Interviewer: The starting design is an antibody Fv, and its target is an SseB protein N-terminal domain-containing protein from Streptosporangiaceae.

Target: MSDIPLFVPIRIGASFLSLRLFRTPSGTRTAVAFSSSARLAEVLGAEQPWTRISEPGLRGLLQDLGVVGVVVDPTVTPVQRVA

Starting design: VH: QVQLVQSGAEVKKPGSSVKVSCKASGYIYPAGVDHWVRQAPGQGLEWIGYILPFIGRTEYNQKFKDKATITADESTNTAYMELSSLRSEDTAVYYCARSFIFRDYWGQGTLVTVSS VL: DIQMTQSPSTLSASVGDRVTITCSASSSIYYLHWYQQKPGKAPKLLIYTVDNLMSGVPARFSGSGSGTEFTLTISSLQPDDFATYYCHQGGKLPPTFGQGTKVEVK

How does it sit?

Designer: It has no reliably predicted position. All structures and binding changes here come from a model's assessment of each variant, not from measurement. H: and L: mark the binder's heavy and light chains, and target residues have no prefix. Numbering runs sequentially along each chain.

Interviewer: With the start as the baseline, how does H:I101S with H:F102H, both in CDR-H3, fare?

Designer: About equally, by prediction. Making both hydrophobic side chains polar leaves the placement unresolved.

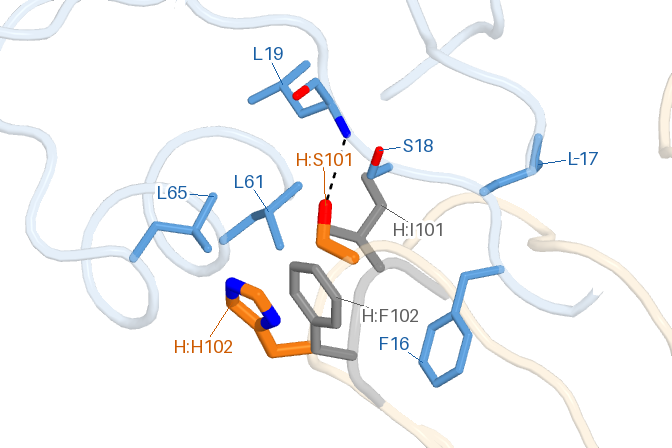
H:I101S and H:F102H with target F16 to L19, L61 and L65; old side chains are gray, new ones orange and target residues blue. The close-ups each come from a single predicted structure, whose polar contacts are dashed; the text counts only contacts that most of the models share.

Interviewer: Is L:Y31D in CDR-L1 with L:G90N in CDR-L3 an upgrade?

Designer: No, a predicted sideways move. Trading a ring for an acid and glycine for an amide yields no dependable pose.

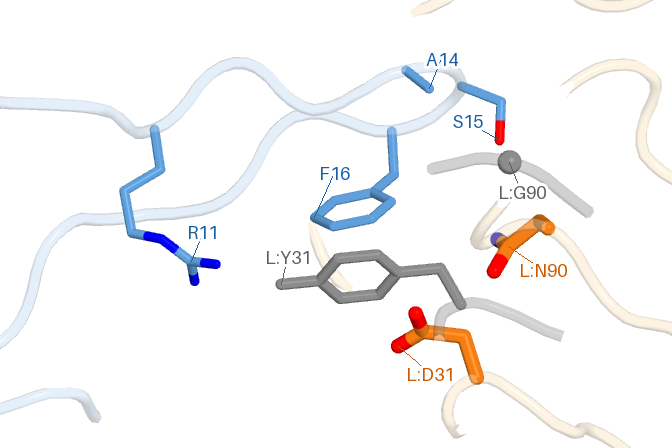
L:Y31D and L:G90N with target R11, A14, S15 and F16.

Interviewer: Up, down or flat for L:G91N with L:L93K, both in CDR-L3?

Designer: Flat, in the model. The loop gains polarity and positive charge, but its contacts remain unknown.

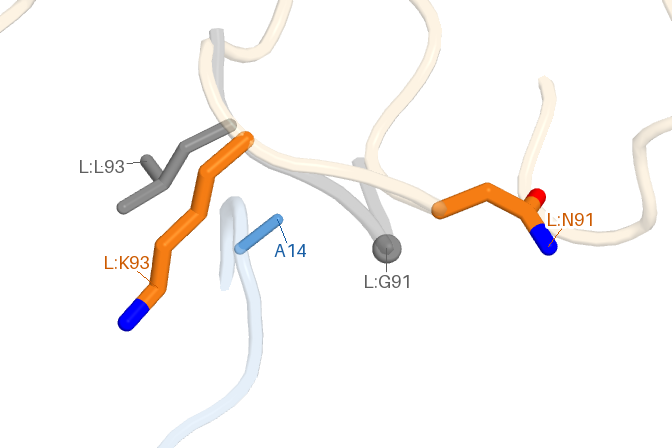
L:G91N and L:L93K with target A14.

Interviewer: How does L:G90D fare alone?

Designer: Predicted binding is much the same. An acid here does not settle the antibody on the target.

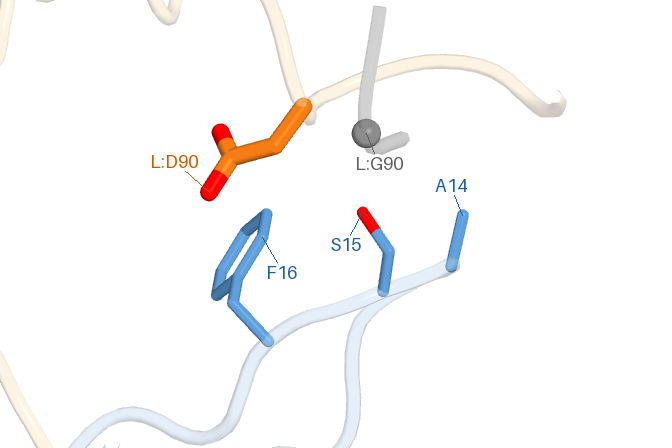
L:G90D with target A14, S15 and F16.

Interviewer: Does H:I101M improve on the baseline?

Designer: No, it is computed to be about level. A more flexible hydrophobic side chain leaves the pose uncertain, and the start remains the baseline.

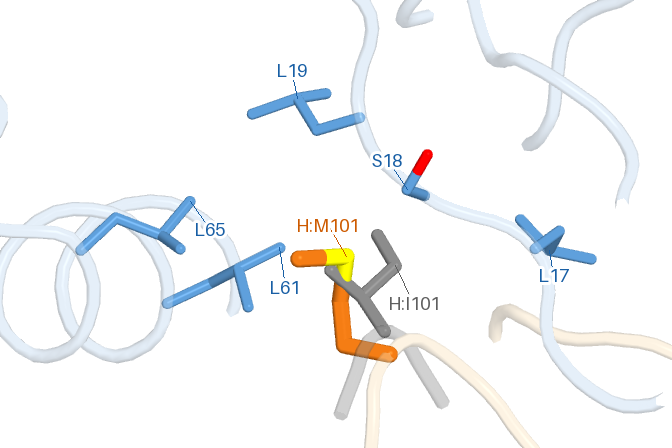
H:I101M with target L17, S18, L19, L61 and L65.

Interviewer: Which way does binding go with H:I101S and L:G90L together?

Designer: Far up, in the prediction, and this becomes the baseline. There is now a credible pose. H:S101 makes a backbone-to-backbone hydrogen bond with L17, hydrogen bonds to the backbone of L19 and rests against S18 and L61. L:L90 lies against S15 and F16. Plausibly, serine fits close to the target's strand while leucine covers the neighboring loop, though this design cannot divide the credit.

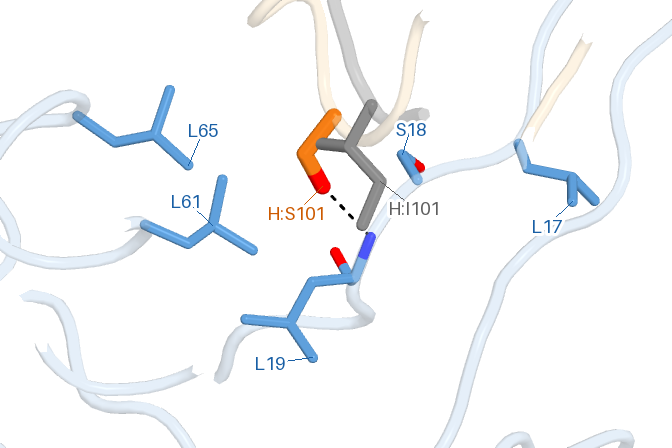
H:I101S with target L17, S18, L19, L61 and L65.

Interviewer: H:S101A with L:L90G alters both the strand contact and the loop contact. How does it fare?

Designer: Far worse, as modelled, and the pose becomes unreliable again. Losing the serine hydroxyl, the leucine side chain or both could be responsible.

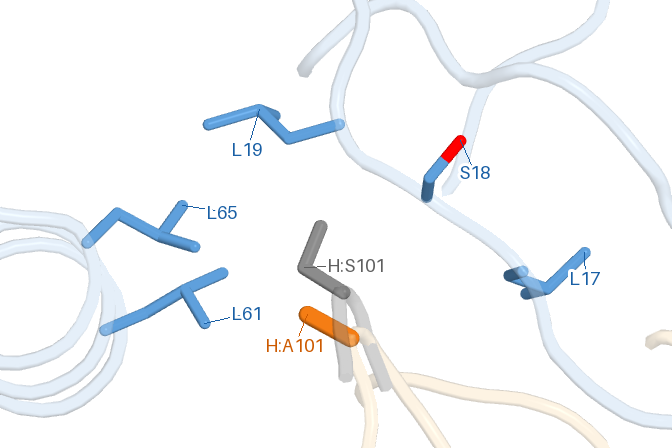
H:S101A with target L17, S18, L19, L61 and L65.

Interviewer: H:F100 in CDR-H3 contacts I10, L17, S18, L19 and L61. Framework residue L:Y48 leans on L65 and hydrogen bonds to its backbone. Is H:F100M with L:Y48F an upgrade?

Designer: No, a predicted downgrade. Methionine keeps the other contacts but misses I10. Phenylalanine, lacking the hydroxyl, loses the hydrogen bond and only grazes L65. H:S101 also comes away from L61. Either change could account for the decline.

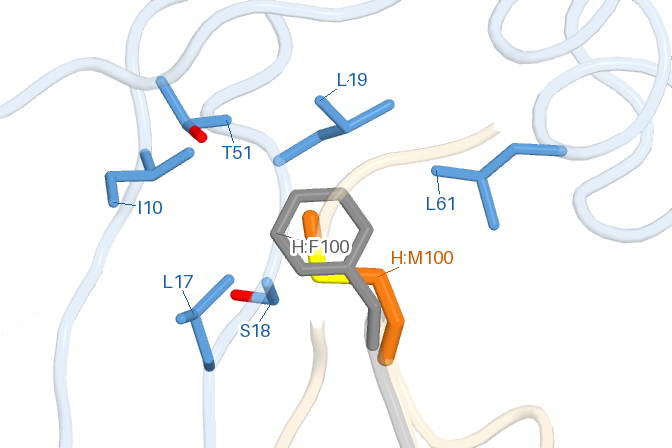
H:F100M with target I10, L17, S18, L19, T51 and L61.

Interviewer: L:L90 covers S15 and F16. Up, down or flat for L:L90D?

Designer: Down, by prediction. Aspartate's backbone hydrogen bonds to S15, but the packing is gone, suggesting that nonpolar bulk suits F16 better. Still, this design has a defined pose. The earlier L:G90D design has none and differs only in having H:I101, which supports a role for the serine too.

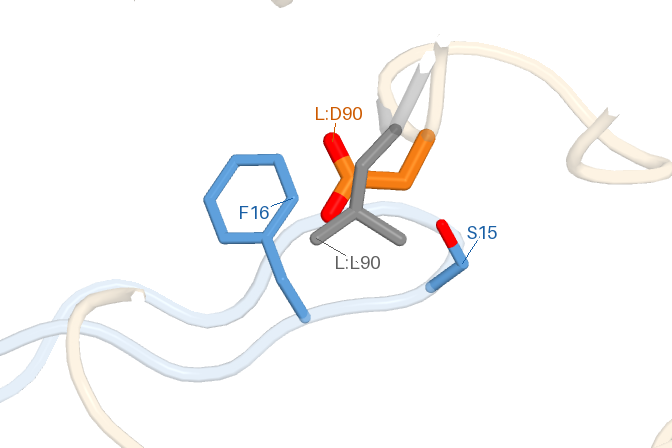
L:L90D with target S15 and F16.

Interviewer: H:S101 bonds to the backbones of L17 and L19 and touches S18 and L61. How does H:S101Y fare?

Designer: Worse, in the model. Tyrosine keeps the backbone bond with L17 and lies against S18 and L19, but loses the L19 hydrogen bond and the L61 contact. Its ring probably cannot tuck in as serine does.

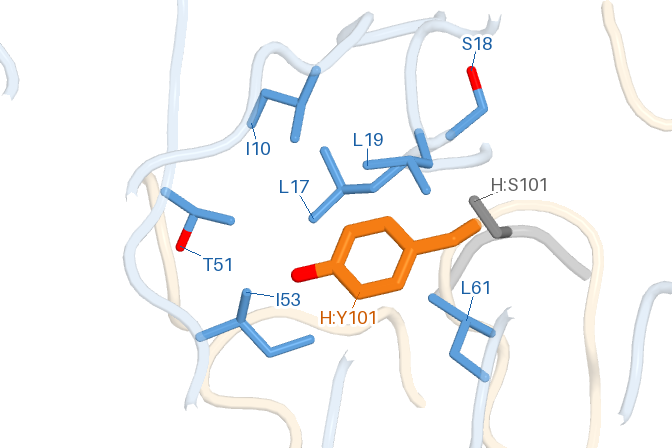
H:S101Y with target I10, L17 to L19, T51, I53 and L61.

Interviewer: L:P95 in CDR-L3 rests on S15. Is L:P95V a step up?

Designer: No, a computed step sideways, so proline stays. Valine only brushes S15, which suggests that close packing here matters little.

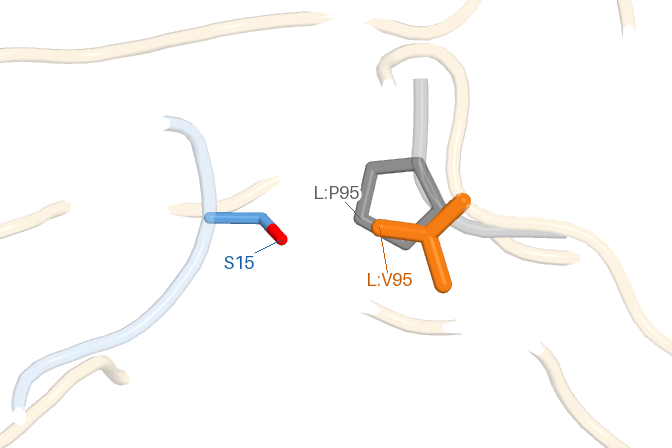
L:P95V with target S15.

Interviewer: H:F100 sits among I10, L17, S18, L19 and L61. Does H:F100R send binding up, down or nowhere?

Designer: Sharply down, the model predicts, with no trustworthy pose left. The likely cause is the cost of burying a charge in a largely hydrophobic patch.

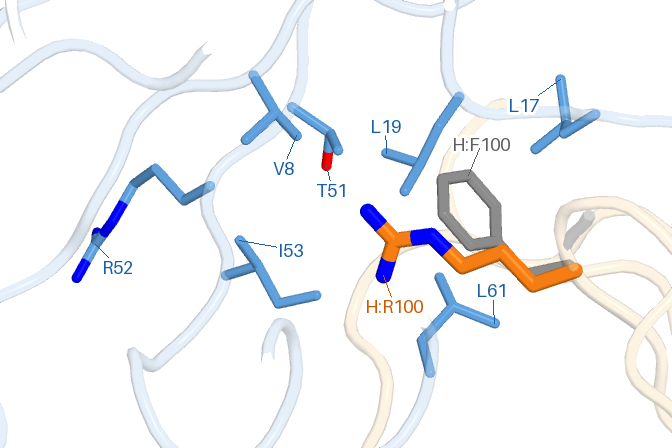
H:F100R with target V8, L17, L19, T51 to I53 and L61.

Interviewer: H:P30 in CDR-H1 just reaches T51 and R52. How does H:P30Q compare?

Designer: It is predicted to fare better and joins the baseline. Glutamine touches the same residues just as lightly, so the contacts do not explain the gain. Removing proline's backbone constraint may help the loop settle.

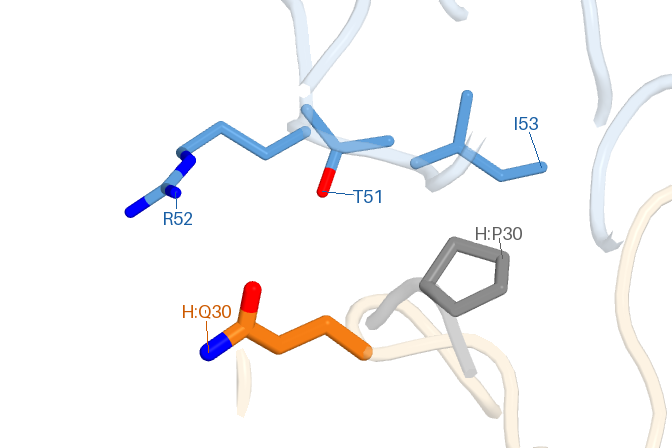
H:P30Q with target T51, R52 and I53.

Interviewer: L:M54 in CDR-L2 lies against the helix residues D64 and L65. Is L:M54Q an upgrade?

Designer: No, it is expected to be a downgrade. Glutamine makes no lasting target contact. Elsewhere, H:F54 loses L17, H:S101 loses L61, and L:Y48 loses a hydrogen bond it has with R29 in the baseline. Methionine's nonpolar contact with the helix may steady the wider interface.

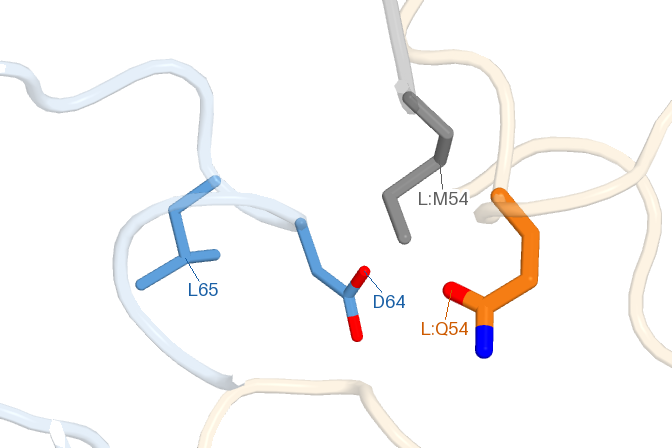
L:M54Q with target D64 and L65.

Interviewer: H:G32 in CDR-H1 skims L17. Up, down or flat for H:G32Y?

Designer: Up, as computed, and the change is carried forward. Tyrosine also only skims L17, and H:V33 loses its packing there, so the contacts offer no explanation. Replacing glycine might restrict the loop to a useful shape.

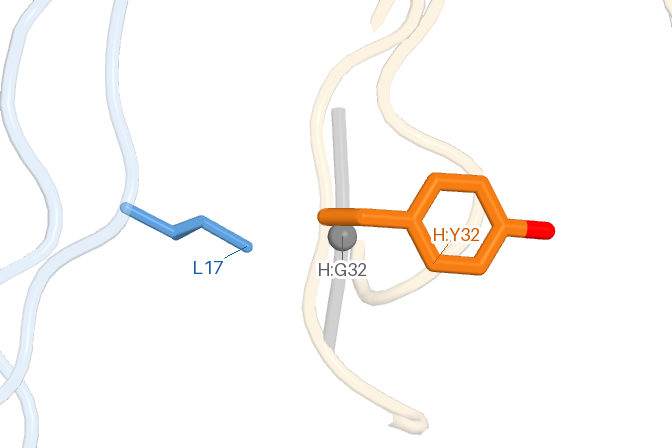
H:G32Y with target L17.

Interviewer: L:N52 in CDR-L2 lightly touches R29, and L:K92 in CDR-L3 grazes S15. How does L:N52Y with L:K92S fare?

Designer: About equally, by prediction, so neither is kept. L:Y52 hydrogen bonds to R23 and lies against R29, L:S92 has no persistent contact, and the backbone of L:L90 gains a hydrogen bond to S15. The changes may offset each other, or both may matter little.

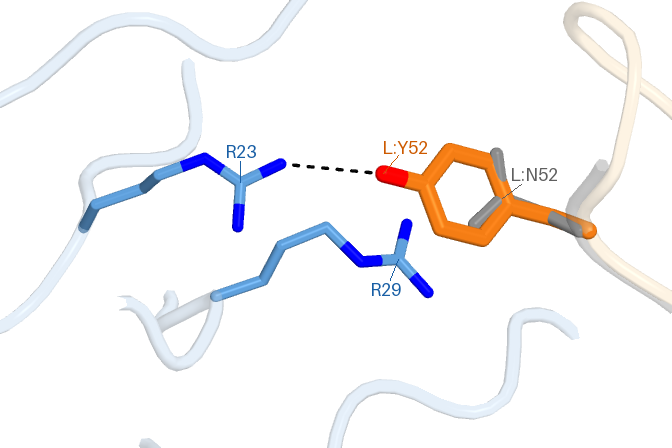
L:N52Y with target R23 and R29.

Interviewer: Which design comes out best overall?

Designer: The one carrying H:P30Q, H:G32Y, H:I101S and L:G90L. It is predicted to bind far better than the start, with a confidently modelled interface.

Its sequence: VH: QVQLVQSGAEVKKPGSSVKVSCKASGYIYQAYVDHWVRQAPGQGLEWIGYILPFIGRTEYNQKFKDKATITADESTNTAYMELSSLRSEDTAVYYCARSFSFRDYWGQGTLVTVSS VL: DIQMTQSPSTLSASVGDRVTITCSASSSIYYLHWYQQKPGKAPKLLIYTVDNLMSGVPARFSGSGSGTEFTLTISSLQPDDFATYYCHQLGKLPPTFGQGTKVEVK

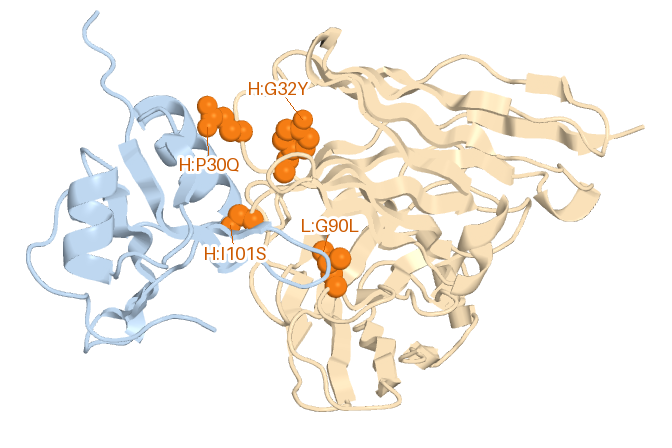
The whole final complex, with the target pale blue, the binder pale orange and side chains that differ from the start as orange spheres.

Interviewer: What does this target want from a binder?

Designer: At the center, the predictions favor aromatic H:F100 in the hydrophobic patch of I10, L17, L19 and L61, with small, polar H:S101 bonding along the strand. Nonpolar L:L90 suits the loop at S15 and F16, while L:M54 and L:Y48 hold the helix around L65. In CDR-H1 they favor H:Q30 and H:Y32, for reasons that remain unclear.

Other modelled contacts are not tested individually. H:Y29 meets I53, G57 and L61, CDR-H2 covers I10, I12, A14 and L17, H:F102 and L:Y31 lie against F16, and H:R103 forms a salt bridge with D64.

The predictions argue against a positive charge in place of H:F100, a bulky ring in place of H:S101, and polar replacements for L:L90 or L:M54.